# Shaping a nanobody against Auxin-induced protein 15A-like

A helical glutamate, met by three consecutive residues of one binder loop, marked the site on Auxin-induced protein 15A-like from Mesangiospermae. Beside it lay a hydrophobic patch assembled from helix, strand and loop. All structures and binding outcomes described here were computed predictions, and none was measured experimentally.

Target sequence: MLYYDSVAEMPKNQSDEQRRTAPKGHFVVYVGSSRRRFVVPTSYLKNPNFQQLLEESAEEYGFNNPMGIVLPCDESTFERLTAFLDRCSS

Starting nanobody: EVQLVESGGGLVQPGGSLTLSCAASGFTISNNSMAWYRQAPGKKRELVAFITRTGFPIYMDSVKGRFTISRDNAKNSVYLQMNSLRAEDTAVYYCAAQHPSSGSDSWGQGTLVTVSS

Residues are numbered sequentially along each chain, without an antibody numbering scheme. In the starting model, the binder's CDR2 residues Thr52, Arg53 and Thr54 hydrogen-bonded to that glutamate, Glu55. Binder Phe50, Phe56 and Ile58 covered the patch around target Leu54, while binder Ser33 and Gln98 hydrogen-bonded to target Gln51. Each candidate was compared with the parent sequence, meaning the best design up to that point.

1. With Ser33→Asn in CDR1, predicted affinity fell. Asparagine kept the hydrogen bond to target Gln51, but binder Phe50 lost its packing against that residue, and binder Thr52 let go of target Glu55. The longer side chain may have displaced its neighbours.

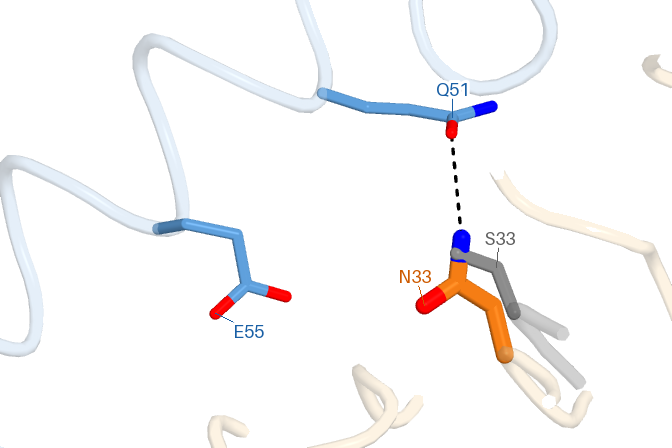
Ser33→Asn near target Gln51 and Glu55, with the old side chain in gray, the new one in orange and target residues in blue. In every panel, a dashed line is a polar contact in that particular model; the description keeps to bonds found in a majority of the models.

2. Pro100→Leu in CDR3 was predicted to be harmless, though no improvement. Proline had only grazed target Pro48, and leucine only grazed target Gln51. The backbone hydrogen bond from binder Arg53 to target Glu55 disappeared at no evident cost, and the parent sequence was retained.

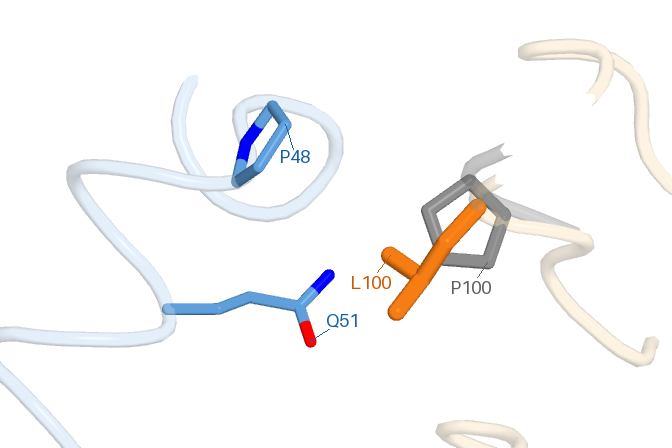
Pro100→Leu beside target Pro48 and Gln51.

3. The Thr52→Lys candidate was expected to be a much weaker binder. Threonine had rested against target Leu54 and Glu55 and hydrogen-bonded to the latter. Although lysine might seem a natural partner for glutamate, the complex could not be modelled reliably, perhaps because the position had no room for a long, charged chain.

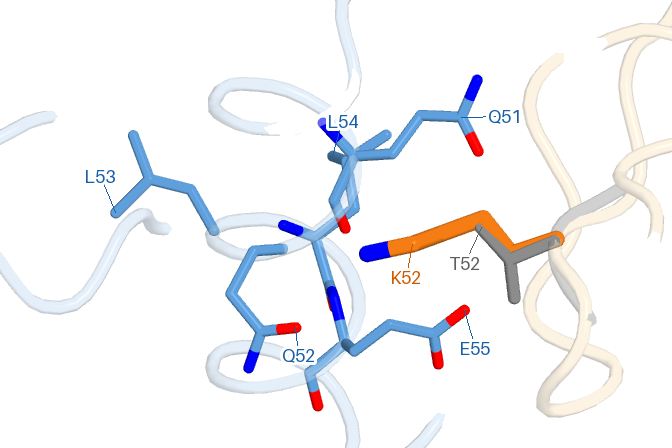
Thr52→Lys laid onto the parent's pose, with target residues Gln51 through Glu55.

4. Together, Phe50→Tyr and Arg53→Tyr were expected to reduce affinity sharply, and no dependable binding arrangement emerged. Phenylalanine had lain against target Leu45 and Gln51, while arginine had shared a backbone hydrogen bond with target Glu55. Burying a new hydroxyl at position 50 could have been costly, but either replacement might have been responsible.

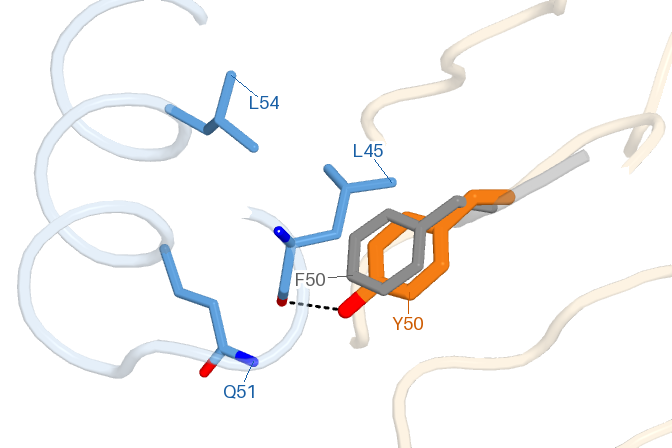
Phe50→Tyr among target Leu45, Gln51 and Leu54.

5. The candidate carrying Phe50→Leu and Phe56→Trp was predicted to bind far more weakly, and its placement on the target was uncertain. The two original rings had covered target Leu45, Gln51, Leu54, Ala58, Phe63 and Ile69. Shrinking one side chain while enlarging the other presumably spoiled that fit.

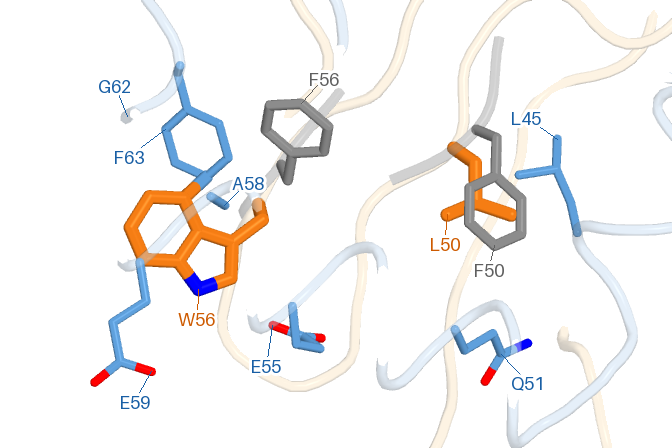
Phe50→Leu and Phe56→Trp with target residues including Leu45, Gln51, Ala58 and Phe63.

6. Gly55→Leu with Gln98→Tyr was predicted to be harmful. Position 55 remained at the very edge of target Phe63. Tyrosine preserved glutamine's packing against target Lys46 but not its hydrogen bond to target Gln51, and the bond from binder Thr52 to target Glu55 also went. The added bulk apparently offered little in exchange.

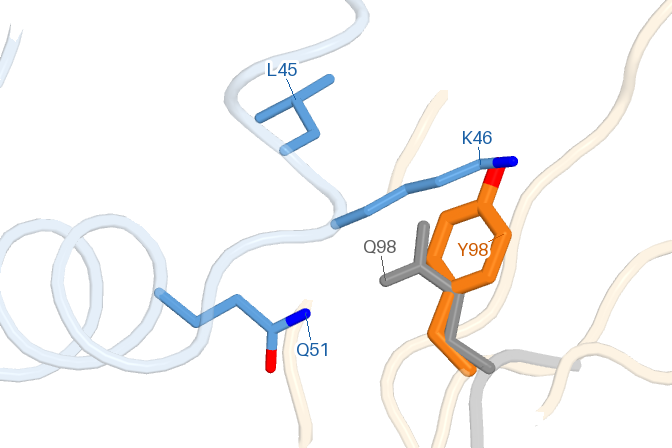
Gln98→Tyr near target Leu45, Lys46 and Gln51.

7. When Thr52→Asp was paired with Arg53→Tyr, predicted affinity fell steeply. Both original residues had engaged target Glu55, whereas the candidate had no trustworthy pose. Repulsion between aspartate and that glutamate was a plausible cause, although the tyrosine could not be cleared.

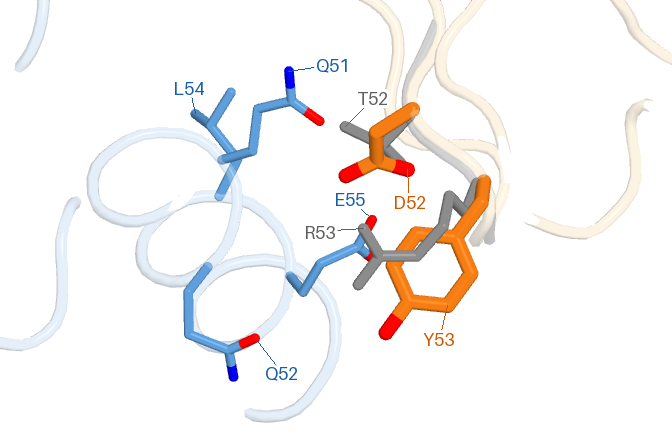
Thr52→Asp and Arg53→Tyr laid onto the parent's pose, beside target Gln51, Gln52, Leu54 and Glu55.

8. Phe50→Thr alone was expected to reduce affinity. The model no longer settled on a clear binding position. A short, polar side chain probably could not fill the space the ring had occupied against target Leu45 and Gln51.

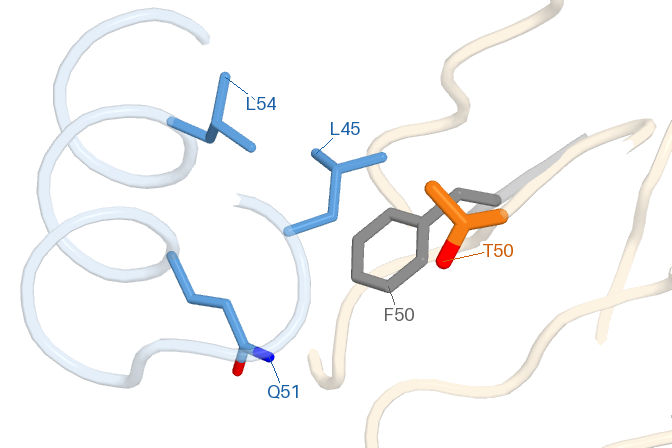
Phe50→Thr facing target Leu45, Gln51 and Leu54.

9. Ser33→Ala combined with Phe56→Trp left predicted affinity about level. Tryptophan kept the contacts with target Leu54, Ala58, Phe63 and Ile69 and added Ser57, while target Gln51 lost its hydrogen bonds to binder positions 33 and 98. The effects may have been small or may have cancelled, and the pair was not adopted.

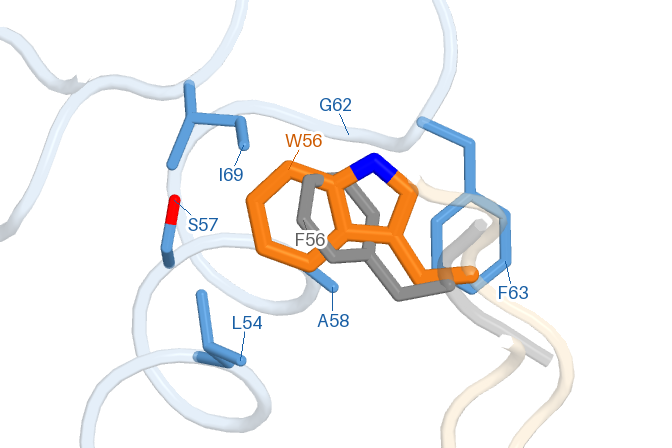
Phe56→Trp among target Leu54, Ser57, Ala58, Gly62, Phe63 and Ile69.

10. A candidate with Phe56→Glu and Gln98→Asn was expected to be a weaker binder. Glutamate still met target Ala58 and Phe63 but lost Leu54 and Ile69, and the shorter asparagine scarcely reached target Lys46 and Gln51. At target Glu55, binder Arg53 traded its backbone hydrogen bond for a salt bridge, and binder Thr52 lost contact. Placing a charge on the hydrophobic patch likely contributed to the decline.

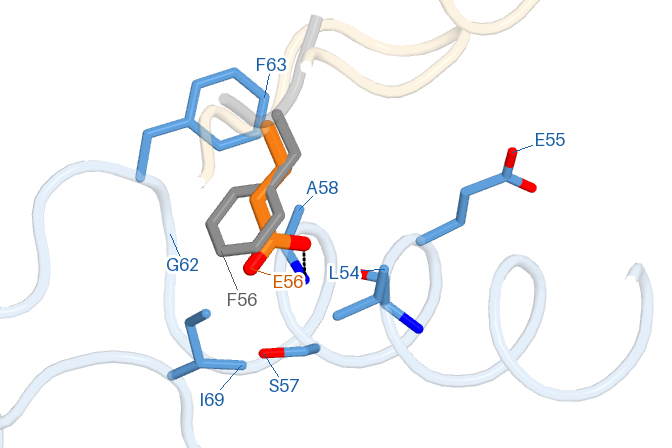
Phe56→Glu with target residues including Leu54, Ala58, Phe63 and Ile69.

11. Phe50→Val together with Gly55→Leu was predicted to be very harmful, leaving no credible model of the complex. Valine removed the ring that had met target Leu45 and Gln51, and leucine may have restricted a turn that glycine allowed. Their shares could not be separated, but every candidate lacking Phe50 had fared poorly.

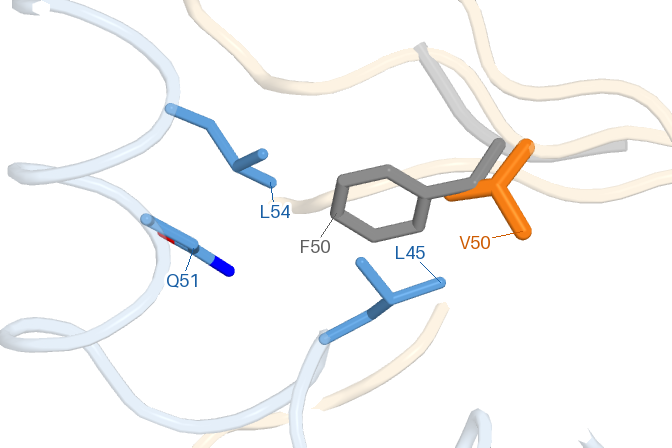
Phe50→Val beside target Leu45, Gln51 and Leu54.

12. With Phe56→Leu, predicted affinity rose, and this candidate became the parent sequence. Leucine held on to target Leu54, Ala58 and Phe63, though not Ile69, and binder Thr52 stopped packing against target Glu55. These losses did not explain the gain; a compact hydrophobic side chain may simply have sat more comfortably on the patch.

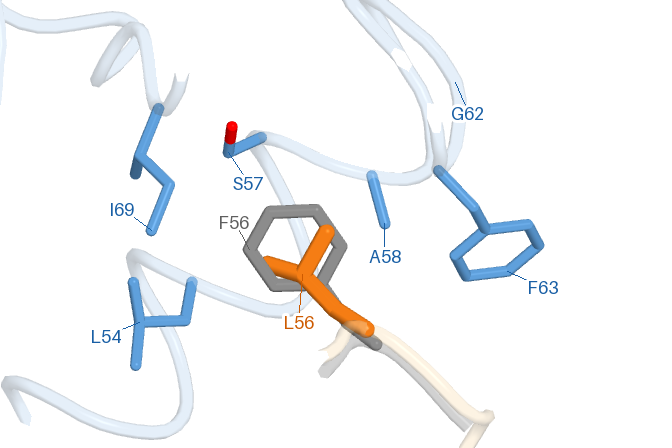
Phe56→Leu among target Leu54, Ser57, Ala58, Gly62, Phe63 and Ile69.

13. Thr54→Val and Gln98→Lys were jointly expected to reduce affinity greatly. Valine touched target Glu55 and Phe63 but lacked the hydroxyl to bond with the glutamate. Lysine lost glutamine's contacts with target Gln51 and Lys46, possibly repelled by the latter. Binder Arg53 again exchanged its backbone bond to target Glu55 for a salt bridge, which evidently did not compensate.

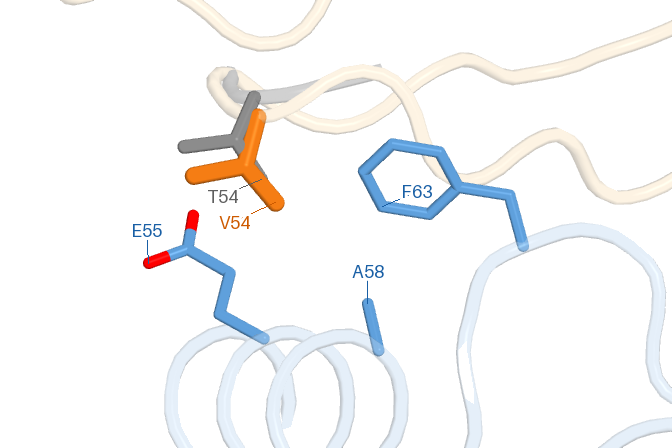
Thr54→Val near target Glu55, Ala58 and Phe63.

14. The Leu56→Trp candidate was predicted to bind much more weakly. Tryptophan kept target Ala58 and Phe63 but contacted Gly62 in place of Leu54, while binder Thr52 regained its packing against target Glu55. The large ring seemed to have shifted toward the target's loop. Its tolerance in candidate 9 had been judged against phenylalanine, a lower bar, and in the company of binder Ala33.

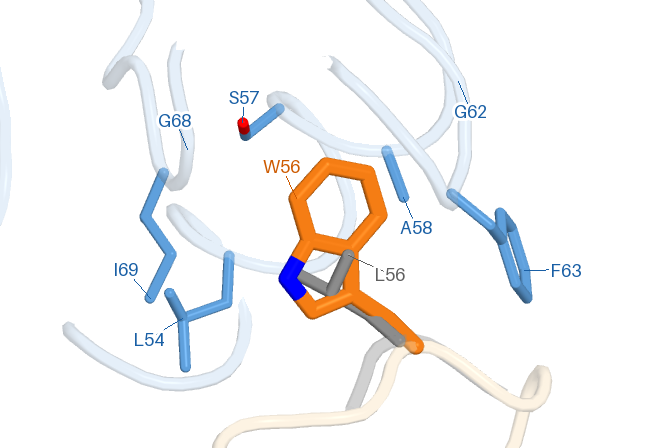
Leu56→Trp with target residues including Leu54, Ala58, Gly62 and Phe63.

15. Thr52→Val plus Pro100→Tyr made little difference to predicted affinity, so the parent sequence stayed. Valine gave up threonine's hydrogen bond but nestled against target Leu54 and Glu55. Tyrosine turned glancing contacts into packing with target Pro48 and a hydrogen bond to target Gln51, and binder Arg53 gained packing and a salt bridge with target Glu55. A busier interface thus brought no net benefit.

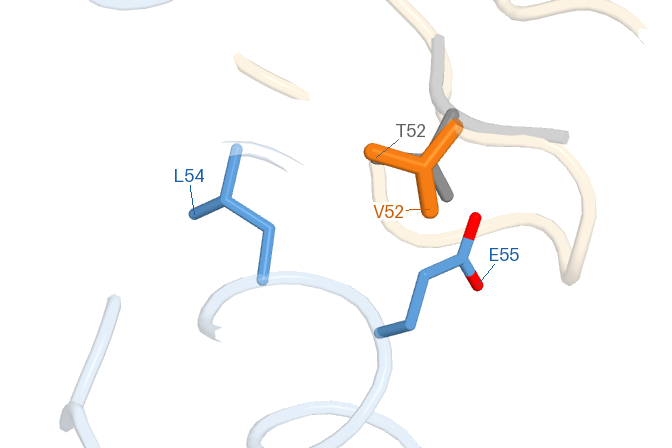
Thr52→Val beside target Leu54 and Glu55.

16. Ser33→Gly with Ile58→Trp was expected to give a far weaker binder, one that could not be placed with confidence. Isoleucine had fitted among target Phe27, Leu54 and Ile69, where tryptophan was probably too large. Glycine also removed the hydroxyl that had bonded to target Gln51, so the cause remained ambiguous.

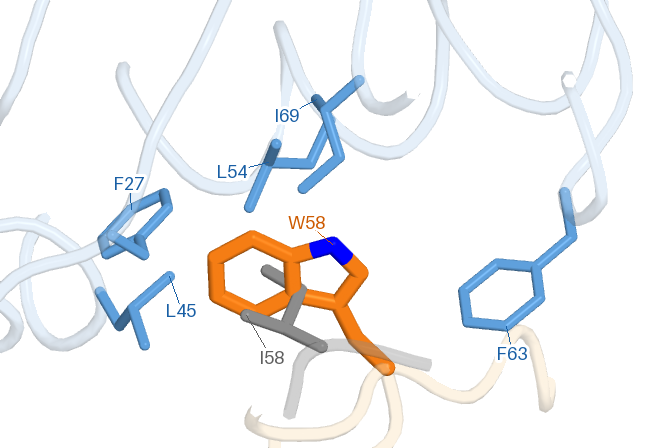
Ile58→Trp among target Phe27, Leu45, Leu54, Phe63 and Ile69.

17. Ser33→Ala with Ser102→Thr was expected to enhance affinity, and both were carried forward. Alanine surrendered the hydrogen bond to target Gln51 and merely brushed it, while CDR3 position 102 had no persistent target contact before or after. The contacts did not account for the gain, and neither replacement had been tried alone.

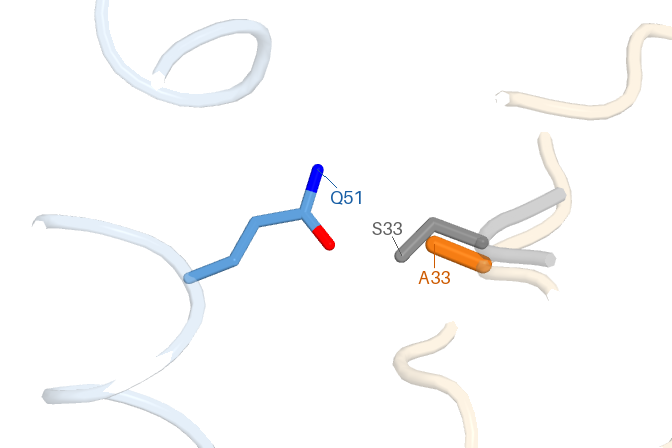
Ser33→Ala next to target Gln51.

Candidate 17 was the best design overall. Carrying Ser33→Ala, Phe56→Leu and Ser102→Thr, it was predicted to bind far more tightly than the starting nanobody, and its interface was modelled with confidence.

Final sequence: EVQLVESGGGLVQPGGSLTLSCAASGFTISNNAMAWYRQAPGKKRELVAFITRTGLPIYMDSVKGRFTISRDNAKNSVYLQMNSLRAEDTAVYYCAAQHPSTGSDSWGQGTLVTVSS

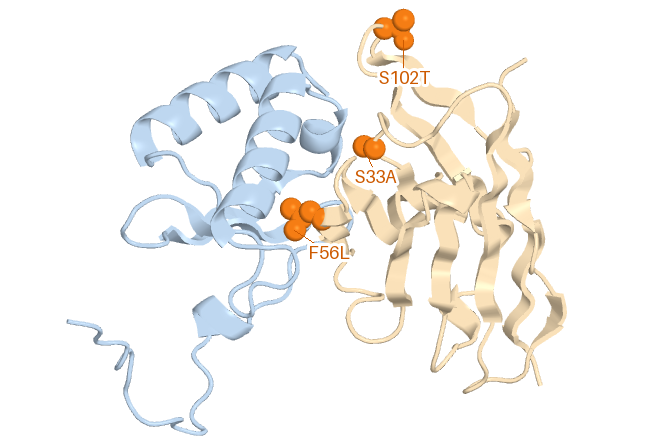
The final complex, with the target in pale blue, the binder in pale orange and side chains that differ from the start as orange spheres.

Against this target, the predictions favored a CDR2 with closely sized hydrophobic side chains. Binder Phe50 supplied a ring against target Leu45 and Gln51, and binder Ile58 fitted among target Phe27, Leu54 and Ile69. At binder position 56, leucine outperformed both phenylalanine and tryptophan, and in the final model it met target Leu54, Ala58, Phe63 and Ile69.

Around this core, the favored design kept hydrogen bonds from binder Arg53 (a backbone bond) and Thr54 to target Glu55, and from binder Gln98 to target Gln51, with small, uncharged residues at binder positions 33 and 52. The framework added contacts that were never varied: Glu46 formed a salt bridge with target Lys24, Leu47 and Met60 leaned on target Thr42, and Asp61 bonded to the backbone of target Ala22.

The predictions argued against giving up Phe50, and against placing asparagine at binder position 33 or lysine at 52. Less certainly, because the evidence came from paired replacements, they also disfavored acidic residues at 52 or 56, tyrosine at 53, leucine at 55, tryptophan at 58, and replacing the hydrogen-bonding side chains at 54 and 98.